# Nanobody variants against a Chryseobacterium lipocalin-like protein

The target is a lipocalin-like domain-containing protein from Chryseobacterium.

Target sequence: MKKLLFTVFTVLSFIGCSNHDDENTQTTSNPVTTQYFHPPTWIQGKWQKDGTSLYKFTNDDFYTIAGSIETSYKSILQQGASLGATSSVPETISETVYEFTIKSGSTNAEYKFKKINSTKIEWVNYPYASTVGAFYLTKQ

Starting nanobody, numbered sequentially along the chain: QVQLVESGGGLVQPGRSLRLSCAASGYNISLGFSAWYRQAPGKQRELVASILPSGYTYYADSVKGRFTISRDNGKNTVYLQMNSLKPEDTAVYYCNVGFRSYWGQGTQVTVSS

Structure prediction before any mutation:
Amino acid sequence: MKKLLFTVFTVLSFIGCSNHDDENTQTTSNPVTTQYFHPPTWIQGKWQKDGTSLYKFTNDDFYTIAGSIETSYKSILQQGASLGATSSVPETISETVYEFTIKSGSTNAEYKFKKINSTKIEWVNYPYASTVGAFYLTKQ
Amino acid sequence: QVQLVESGGGLVQPGRSLRLSCAASGYNISLGFSAWYRQAPGKQRELVASILPSGYTYYADSVKGRFTISRDNGKNTVYLQMNSLKPEDTAVYYCNVGFRSYWGQGTQVTVSS
């Protein structure tokens, strides 16, 4: 019984965690090893502006919200990878900043958020901020 | 390659309506922001209206209540419904989609008695 060595293999999601090198964001063709999003705790939750839900973050996902429809970018990128597409989500994460770029095909979607307080964030690169001022979201 | 084709401009009398269209190809408008800008002679280009994937809309104060931005994702087209047009709405109207780079050629709207 003492001679039975169980080498518990690392869960494939752990292999995906080893790809968290910022400058070397590599996407493999093995979908179980890739985690695209690592949202910090302070941004996790559902965020709205003037009664309109816009975004949701979880510990491993980013959603856009359109009424009752929540669109998971983890699911979109995983489906693309299973079909041979190359995608990546380089991230910058701190106690006050969450910045990421969704790179898929020829499309880059850049998002930058800044923590204002526990229930308020700024969407820093809201496309029209230079015209209409800072764009704040509040937690639902 | 992203292409935007704007249409629906013209010469109209005050109080009338126009609907502008911006048909996109090479970019899926459901994934990002869409906007209408306008530029009158001798003025800077200004944001008129925008719509996010969420349906969140912005309108400039000068058009709020008269103009409506919308999308048809199935046609990959952005619209601007312009009601109760005023001479001050005279401008070239530009469609803008994506995260910075994609602009149409513009469509002239002239509101004159």
């Amino acid at each position: 019984m003492k001679k039975l060595l169980f080498t518990v293999f690392t869960v494939l999601s752990f292999i995906g965690c080893s790809n968290h090198d910022d400058e070397n964001t590599q996407t493999t063709s093995n979908p179980v090893t890739t985690q695209y999003f690592h949202p910090p705790t302070w941004i996790q939750g559902k965020w709205q502006k003037d009664g309109t839900s816009l975004y949701k973050f979880t510990n491993d996902d980013f959603y856009t919200i359109a009424g009752s429809i929540e669109t998971s970018y983890k699911s979109i990128l995983q489906q693309g990878a299973s079909l041979g597409a190359t995608s990546s989500v380089p991230e910058t994460i701190s106690e006050t900043v969450y910045e990421f770029t969704i790179k898929s095909g020829s499309t880059n979607a850049e998002y930058k958020f800044k923590k204002i307080n526990s229930t308020k964030i700024e969407w820093v690169n809201y496309p029209y901020a230079s015209t209409v001022g800072a764009f704040y979201l509040t937690k639902q | 390659q992203v292409q935007l084709v704007e249409s629906g401009g013209g010469l109209v009398q005050p109080g009338r309506s126009l609907r502008l269209s911006c048909a996109a190809s090479g970019y899926n408008i459901s994934l990002g922001f869409s906007a209408w800008y306008r530029q009158a002679p001798g003025k800077q280009r200004e944001l008129v209206a925008s719509i996010l994937p969420s349906g969140y809309t912005y309108y400039a104060d000068s058009v709020k209540g008269r103009f409506t931005i919308s999308r048809d994702n199935g046609k990959n087209t952005v619209y601007l419904q312009m009601n109760s047009l005023k001479p001050e709405d005279t401008a070239v109207y530009y469609c803008n989609v994506g995260f910075r780079s994609y602009w149409g050629q513009g469509t002239q709207v002239t509101v004159s008695s």

All structures and binding effects described here are computed predictions, not measurements.

## p.Ser50Thr and p.Ser101Tyr

With p.Ser50Thr in CDR2 and p.Ser101Tyr in CDR3, the modelled interface deteriorates sharply. In the starting design, binder Ser50 rests against target Tyr128, while Ser101 makes no lasting contact. The mutations add a methyl group at the first site and an aromatic ring at the second. The variant has no reliable pose, so neither can be singled out, and the starting design remains the running best.

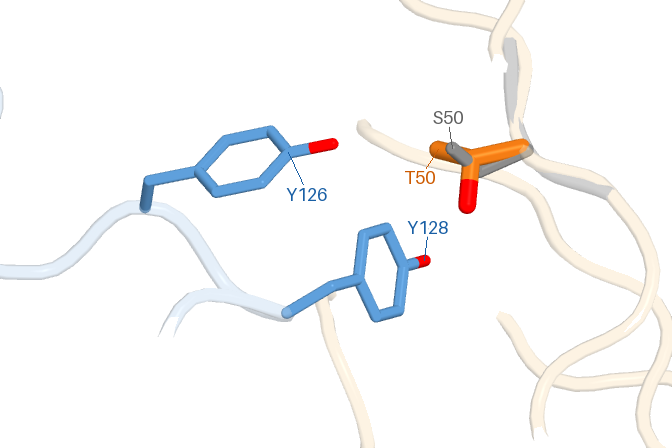
p.Ser50Thr near target Tyr126 and Tyr128, overlaid on the earlier pose, with the old side chain gray, the new one orange and target residues blue. Dashes in these pictures mark polar contacts in a single prediction; the text counts only contacts that most of the models share.

## p.Tyr56Phe

The modelled interface deteriorates with the CDR2 mutation p.Tyr56Phe. Binder Tyr56 lies against the target's strand residues Lys49, Thr52 and Phe135 and hydrogen-bonds to its loop residue Asp50. Phenylalanine keeps the ring but lacks the hydroxyl, and the binder's placement becomes uncertain. This suggests that the partly polar site needs a hydrogen-bonding group as well as a ring. Tyr56 stays.

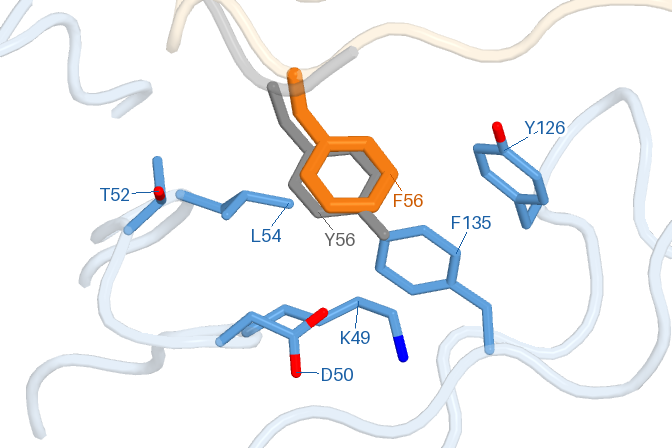
p.Tyr56Phe with target Lys49, Asp50, Thr52 and Phe135.

## p.Ala35Arg and p.Leu52Phe

Pairing p.Ala35Arg in CDR1 with p.Leu52Phe in CDR2 makes the modelled interface deteriorate severely. Binder Ala35 only grazes target Tyr128, and Leu52 sits against target Trp123. Both replacements are larger, and arginine brings a charge, so crowding at either site is plausible. No dependable pose emerges to show which, and both mutations are dropped.

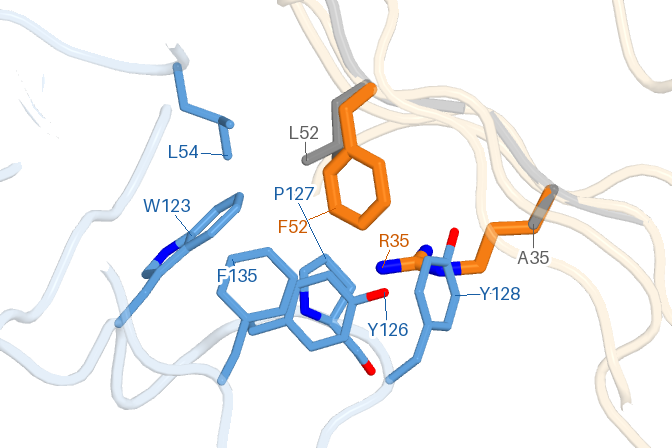
p.Ala35Arg and p.Leu52Phe on the earlier pose, near target Trp123, Tyr126 and Tyr128.

## p.Phe33Asp and p.Ser50Thr

The modelled interface improves when p.Phe33Asp in CDR1 accompanies p.Ser50Thr. Binder Phe33 lies against target Pro127 and Tyr128; Asp33 gives up the proline but touches Tyr128 and hydrogen-bonds to it. Thr50 keeps the serine's contact with that tyrosine. The binder also shifts, bringing its Leu52 against target Tyr126 and Phe135.

The new hydrogen bond and the fuller hydrophobic packing may both help, although the credit cannot be divided between the mutations. This variant becomes the running best.

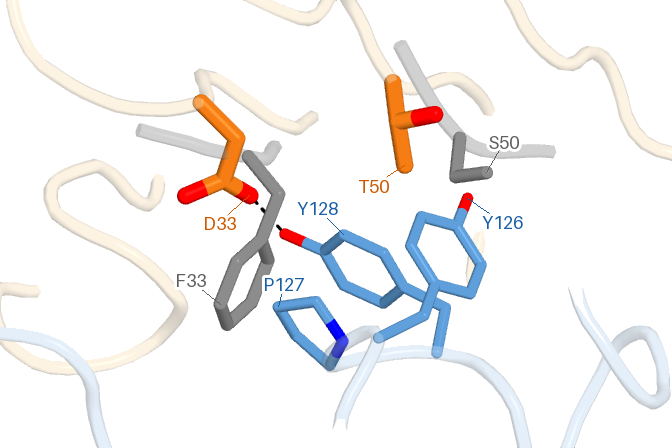
p.Phe33Asp and p.Ser50Thr beside target Tyr126, Pro127 and Tyr128.

## p.Asp33Phe and p.Phe99Ile

When the reversion p.Asp33Phe is combined with p.Phe99Ile in CDR3, the modelled interface deteriorates greatly. Phenylalanine cannot make the side-chain hydrogen bond that aspartate offers target Tyr128. Isoleucine, meanwhile, replaces a binder ring that rests on target Phe6 and Pro127. Either loss could explain why the variant finds no settled position, and the running best keeps Asp33 and Phe99.

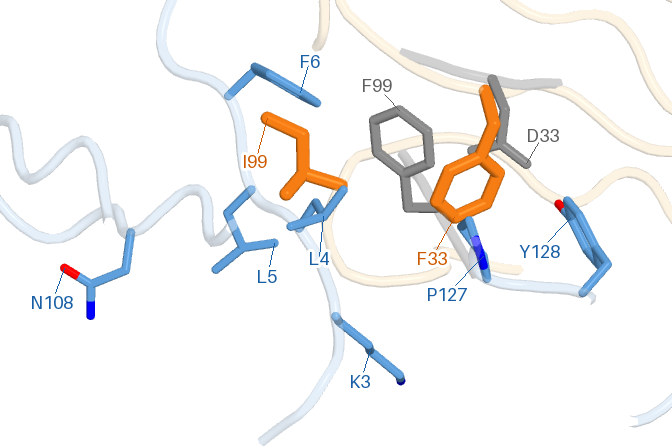
p.Asp33Phe and p.Phe99Ile on the earlier pose, with target Phe6, Pro127 and Tyr128.

## p.Ser101Gln

With p.Ser101Gln alone, the modelled interface improves. Binder Ser101 has no persistent partner, whereas the longer glutamine just reaches Lys2 at the target's N-terminus. A neutral amide is a reasonable neighbor for lysine, but so faint a contact hardly explains the gain. Gln101 joins the running best.

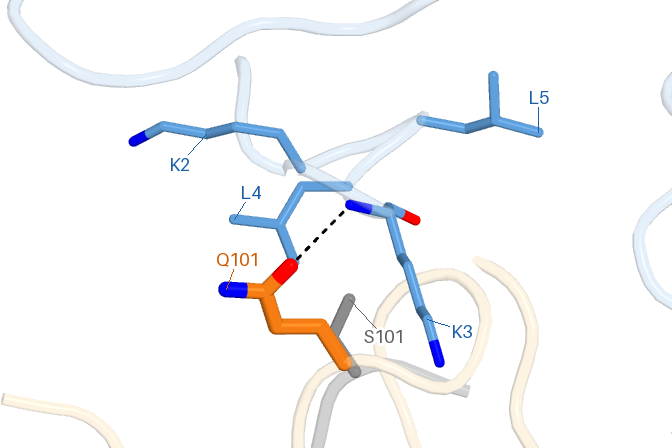
p.Ser101Gln near target Lys2, Lys3, Leu4 and Leu5.

## p.Asn28Thr and p.Gln101Tyr

The variant carrying p.Asn28Thr in CDR1 and p.Gln101Tyr sees its modelled interface deteriorate. Neither asparagine nor threonine at binder position 28 engages the target consistently. At 101, tyrosine loses the glutamine's light touch on target Lys2 and finds no partner for its ring. That small difference says little about the cause, and the pair is not kept.

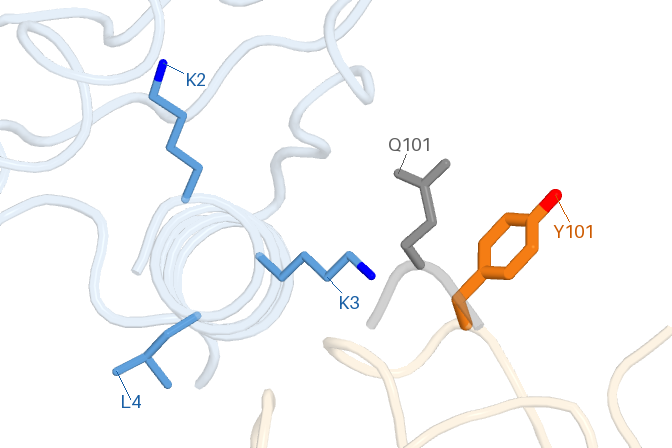
p.Gln101Tyr near target Lys2, Lys3 and Leu4.

## p.Asn28Thr

On its own, p.Asn28Thr leaves the modelled interface essentially unchanged. The pose moves, but binder position 28 stays out of regular contact with either small polar side chain. This points to Tyr101 as the likely liability in the preceding variant, and perhaps in the first one too. The running best retains Asn28.

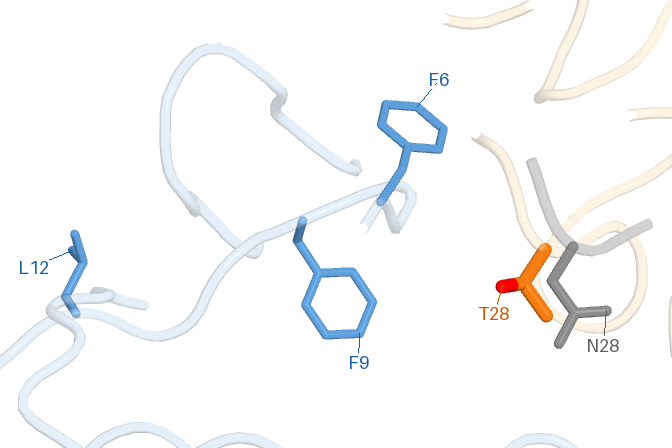
p.Asn28Thr with target Phe6, Phe9 and Leu12.

## p.Phe99Leu and p.Gln101Arg

The modelled interface deteriorates with the CDR3 pair p.Phe99Leu and p.Gln101Arg. In the running best, binder Phe99 spans target Lys3, Leu4 and Pro127; in the shifted variant, leucine reaches only Pro127. Arg101 loses the slight contact with target Lys2. A smaller hydrophobic surface at 99 or a positive charge near the target's lysines could be responsible. Neither mutation is carried forward.

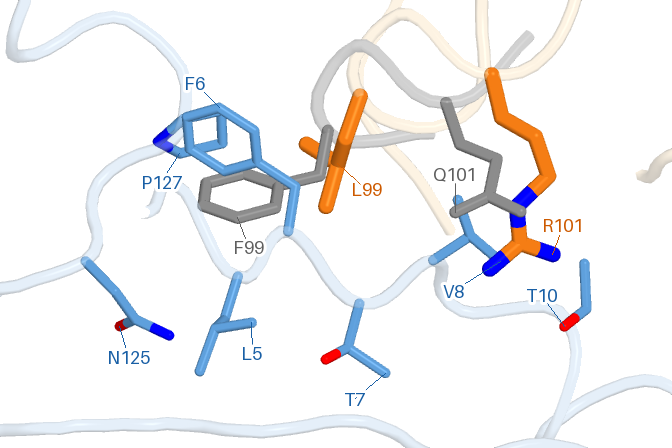
p.Phe99Leu and p.Gln101Arg near target Leu5, Phe6 and Pro127.

## p.Pro53Asp and p.Tyr56Val

Changing CDR2 with p.Pro53Asp and p.Tyr56Val makes the modelled interface deteriorate drastically. Binder Pro53 only brushes target Ile65 and Ala66, but Tyr56 covers target Lys49, Asp50, Thr52 and Phe135. Valine offers neither the ring nor the hydroxyl for bonding to Asp50, and no trustworthy pose remains. This fits the result for phenylalanine at 56, though Asp53 may add to the damage. Both are discarded.

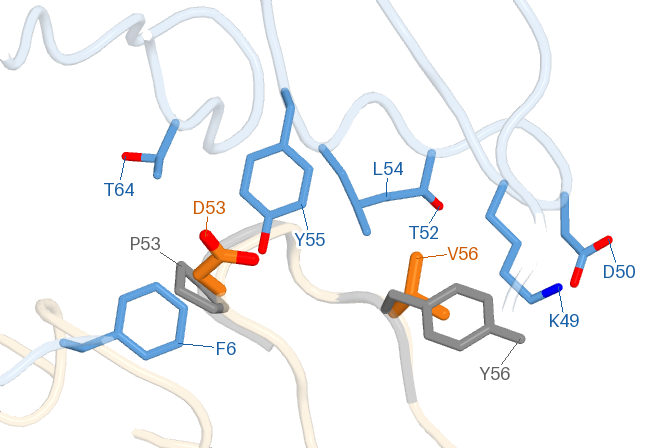
p.Pro53Asp and p.Tyr56Val on the earlier pose, with target Lys49, Asp50, Thr52 and Thr64.

## p.Thr50Phe

After p.Thr50Phe, the modelled interface holds about level. The new ring contacts target Tyr128, as threonine does. However, the binder moves: its Tyr37 and Arg100 leave Tyr128, and its Leu52 leaves target Tyr126. The larger side chain seems to trade its own packing against that of its neighbors. The running best keeps Thr50.

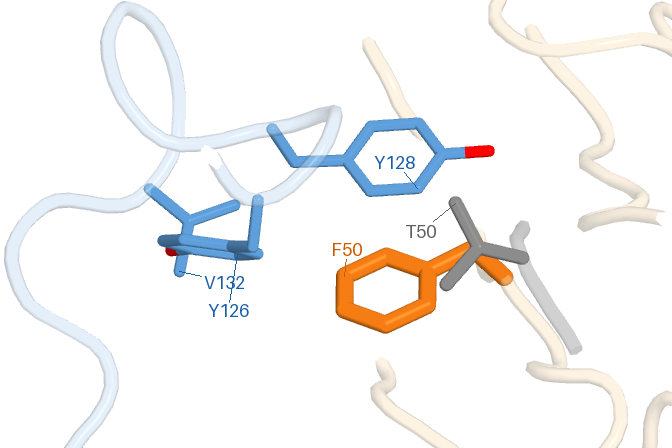
p.Thr50Phe with target Tyr126, Tyr128 and Val132.

## p.Tyr27Phe and p.Pro53Tyr

Together, p.Tyr27Phe in CDR1 and p.Pro53Tyr bring no appreciable change in the modelled interface. Binder position 27 has no stable contact before or after. Tyr53 replaces the proline's marginal contacts with packing against target Tyr55 and Thr64 and a hydrogen bond to the backbone of target Leu54. As the pose adjusts, though, the binder's framework residues Tyr37 and Leu47 come away from target Tyr128. Gains and losses may cancel, and neither mutation is adopted.

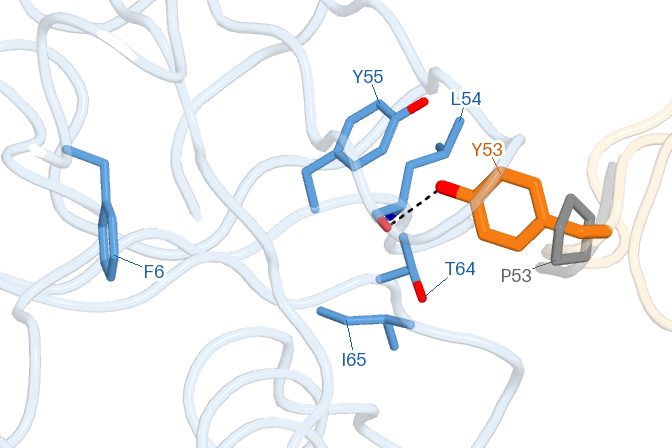
p.Pro53Tyr beside target Leu54, Tyr55 and Thr64.

## p.Leu31Trp and p.Asp33Lys

The CDR1 mutations p.Leu31Trp and p.Asp33Lys cause the modelled interface to deteriorate steeply. Binder Leu31 touches target Phe9, whereas the bulkier tryptophan meets Ser13. Lys33 lies along target Pro127 and Tyr128 without the aspartate's hydrogen bond. In the altered pose, binder Tyr37 and Arg100 also lose Tyr128, and Phe99 loses Pro127. Packing at 33 may be a poor substitute for the hydrogen bond, but Trp31 could share the blame. The running best stands.

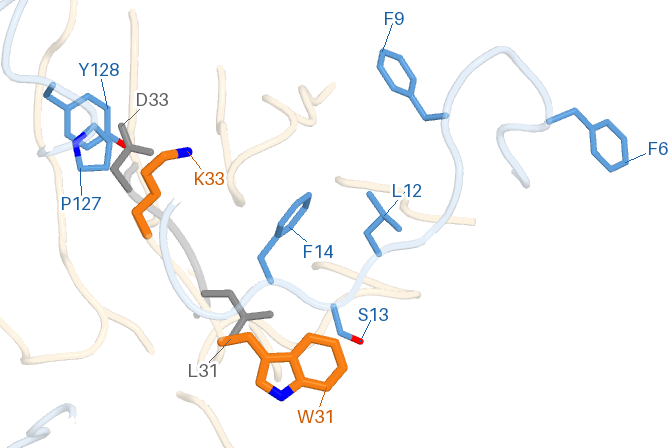
p.Leu31Trp and p.Asp33Lys with target Phe9, Ser13, Pro127 and Tyr128.

## p.Tyr58Lys and p.Arg100Met

With p.Tyr58Lys in CDR2 and p.Arg100Met in CDR3, the modelled interface deteriorates heavily. Binder Tyr58 covers Val132 on a target helix, and Arg100 leans on target Tyr128. Lysine puts a flexible, charged chain beside the hydrophobic valine, while methionine removes a guanidinium group that can pair favorably with aromatic rings. The variant cannot be placed with confidence, so the two effects remain entangled. Both mutations are set aside.

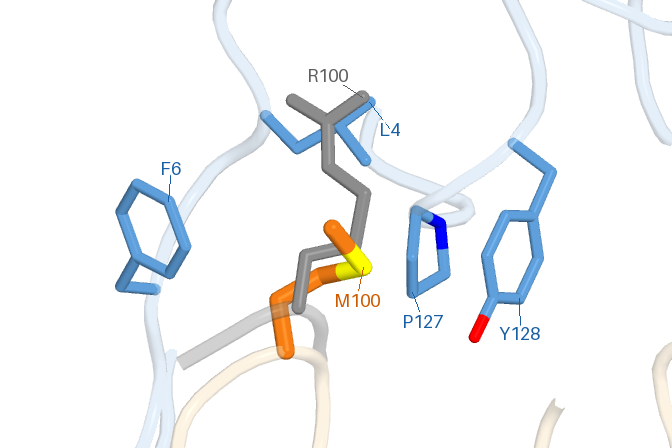
p.Arg100Met near target Phe6, Pro127 and Tyr128.

## p.Leu52Arg and p.Pro53Val

The modelled interface deteriorates markedly under p.Leu52Arg and p.Pro53Val. Binder Leu52 nestles among target Trp123, Tyr126 and Phe135, an aromatic cluster where burying a long, charged side chain is probably costly. Replacing Pro53, which scarcely meets target Ile65 and Ala66, may also loosen CDR2. There is no credible pose to check either idea against, and the running best is unchanged.

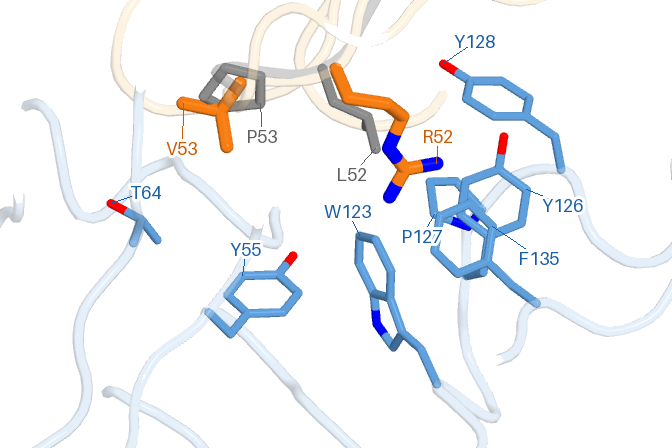
p.Leu52Arg and p.Pro53Val on the earlier pose, with target Trp123, Tyr126 and Phe135.

## p.Gly98Ser and p.Tyr102Asp

When CDR3 takes p.Gly98Ser and p.Tyr102Asp, the modelled interface improves. Binder Gly98 has no steady partner, but Ser98 fits against target Pro127 and Tyr128. Position 102 makes no sustained contact with either side chain. The pose shifts, taking binder Tyr37 and Arg100 off Tyr128 and Phe99 off Pro127.

Serine may supply a closer fit and a less flexible backbone, although an indirect effect of Asp102 cannot be excluded. Both mutations enter the running best.

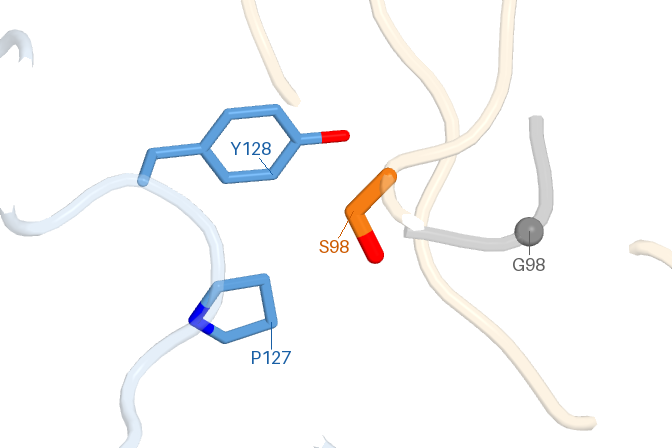
p.Gly98Ser beside target Pro127 and Tyr128, with the old binder overlaid on the new pose.

## p.Ser98Gly and p.Phe99Leu

Combining the reversion p.Ser98Gly with p.Phe99Leu makes the modelled interface deteriorate sharply. Glycine gives up the serine's contacts with target Pro127 and Tyr128. The binder repositions so that Leu99 takes over both, whereas Phe99 only skims target Phe6, and binder Asp33 also reaches Pro127.

These replacement contacts evidently do not compensate. Asp102 is still present, which suggests that Ser98, Phe99 or both matter; Leu99 also appears in an earlier unfavorable variant. Neither mutation is retained.

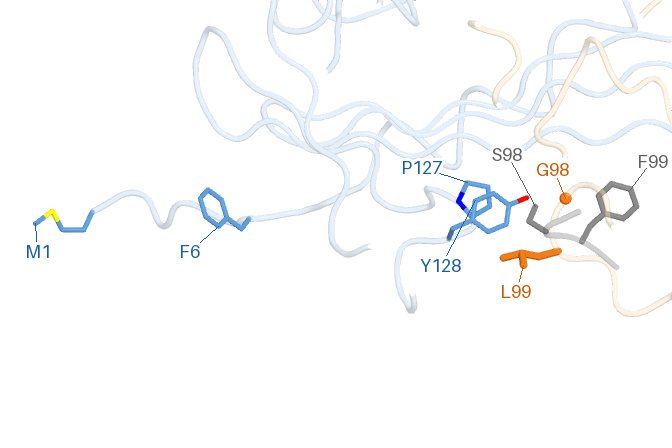
p.Ser98Gly and p.Phe99Leu with target Phe6, Pro127 and Tyr128.

## p.Asp33Trp and p.Leu52Ile

With p.Asp33Trp and p.Leu52Ile, the modelled interface deteriorates severely. Tryptophan puts a large ring in place of the binder carboxylate that bonds to target Tyr128. Isoleucine stays hydrophobic but branches nearer the backbone, which may spoil the fit among target Trp123, Tyr126 and Phe135. The variant yields no convincing pose, leaving the cause unresolved, and both mutations are dropped.

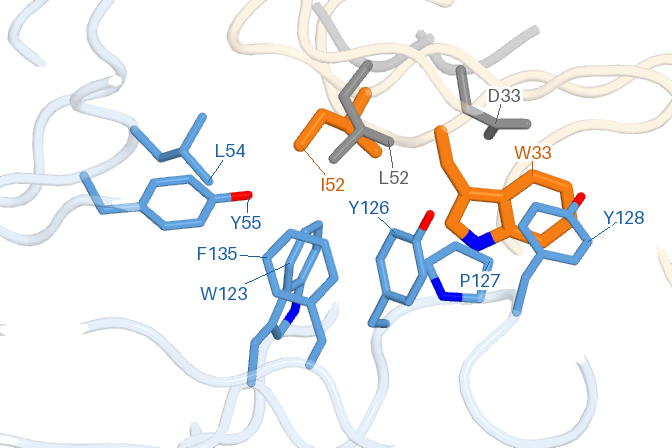
p.Asp33Trp and p.Leu52Ile with target Trp123, Tyr126, Tyr128 and Phe135.

## The final design

The best design overall carries p.Phe33Asp, p.Ser50Thr, p.Gly98Ser, p.Ser101Gln and p.Tyr102Asp. Its modelled interface improves greatly on that of the starting nanobody and is predicted with confidence.

Final sequence: QVQLVESGGGLVQPGRSLRLSCAASGYNISLGDSAWYRQAPGKQRELVATILPSGYTYYADSVKGRFTISRDNGKNTVYLQMNSLKPEDTAVYYCNVSFRQDWGQGTQVTVSS

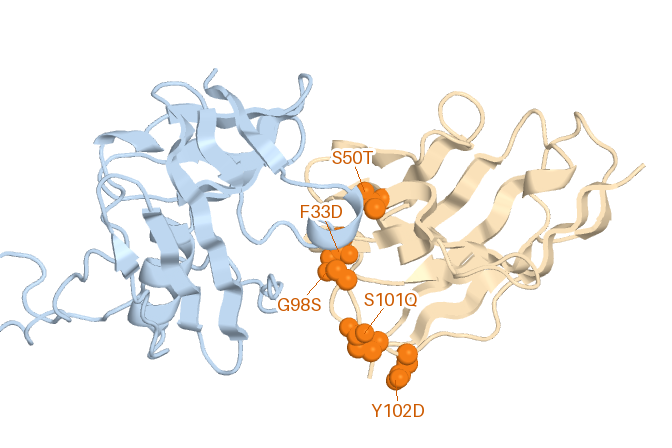
The whole final complex, with the target pale blue, the binder pale orange and side chains that differ from the start as orange spheres.

## What this target wants from a binder

The predictions favor a binder that surrounds the target's loop residue Tyr128. Binder Asp33 hydrogen-bonds to it, while Ala35, Leu47, Thr50 and Ser98 pack around it, with Ser98 also meeting target Pro127 and Leu47 meeting target Thr131. A short hydrogen-bond acceptor appears to suit position 33, with mostly small side chains nearby. Position 50 accepts phenylalanine, but without gain.

CDR2 carries the rest of the modelled interface. The predictions favor leucine at 52 for the target's Trp123, Tyr126 and Phe135, and tyrosine at 56 to pack on the strands and bond to target Asp50. Binder Tyr58 covers target Val132, and binder Ser54 touches target Leu54. In CDR3, Gln101 is favored and Phe99 seems worth keeping, though neither is a main contact in the final pose. Positions 27, 28 and 53 each tolerate at least one substitution.

The clearest things to avoid are removing the Tyr56 hydroxyl and placing tyrosine at 101. Aromatic or positive replacements for Asp33, any tested replacement for Leu52, aliphatic residues at 99, and Arg35, Lys58 or Met100 also accompany poorer predictions, though always alongside a second mutation. New contacts appear to offer little when they cost the binder its fit around target Tyr128.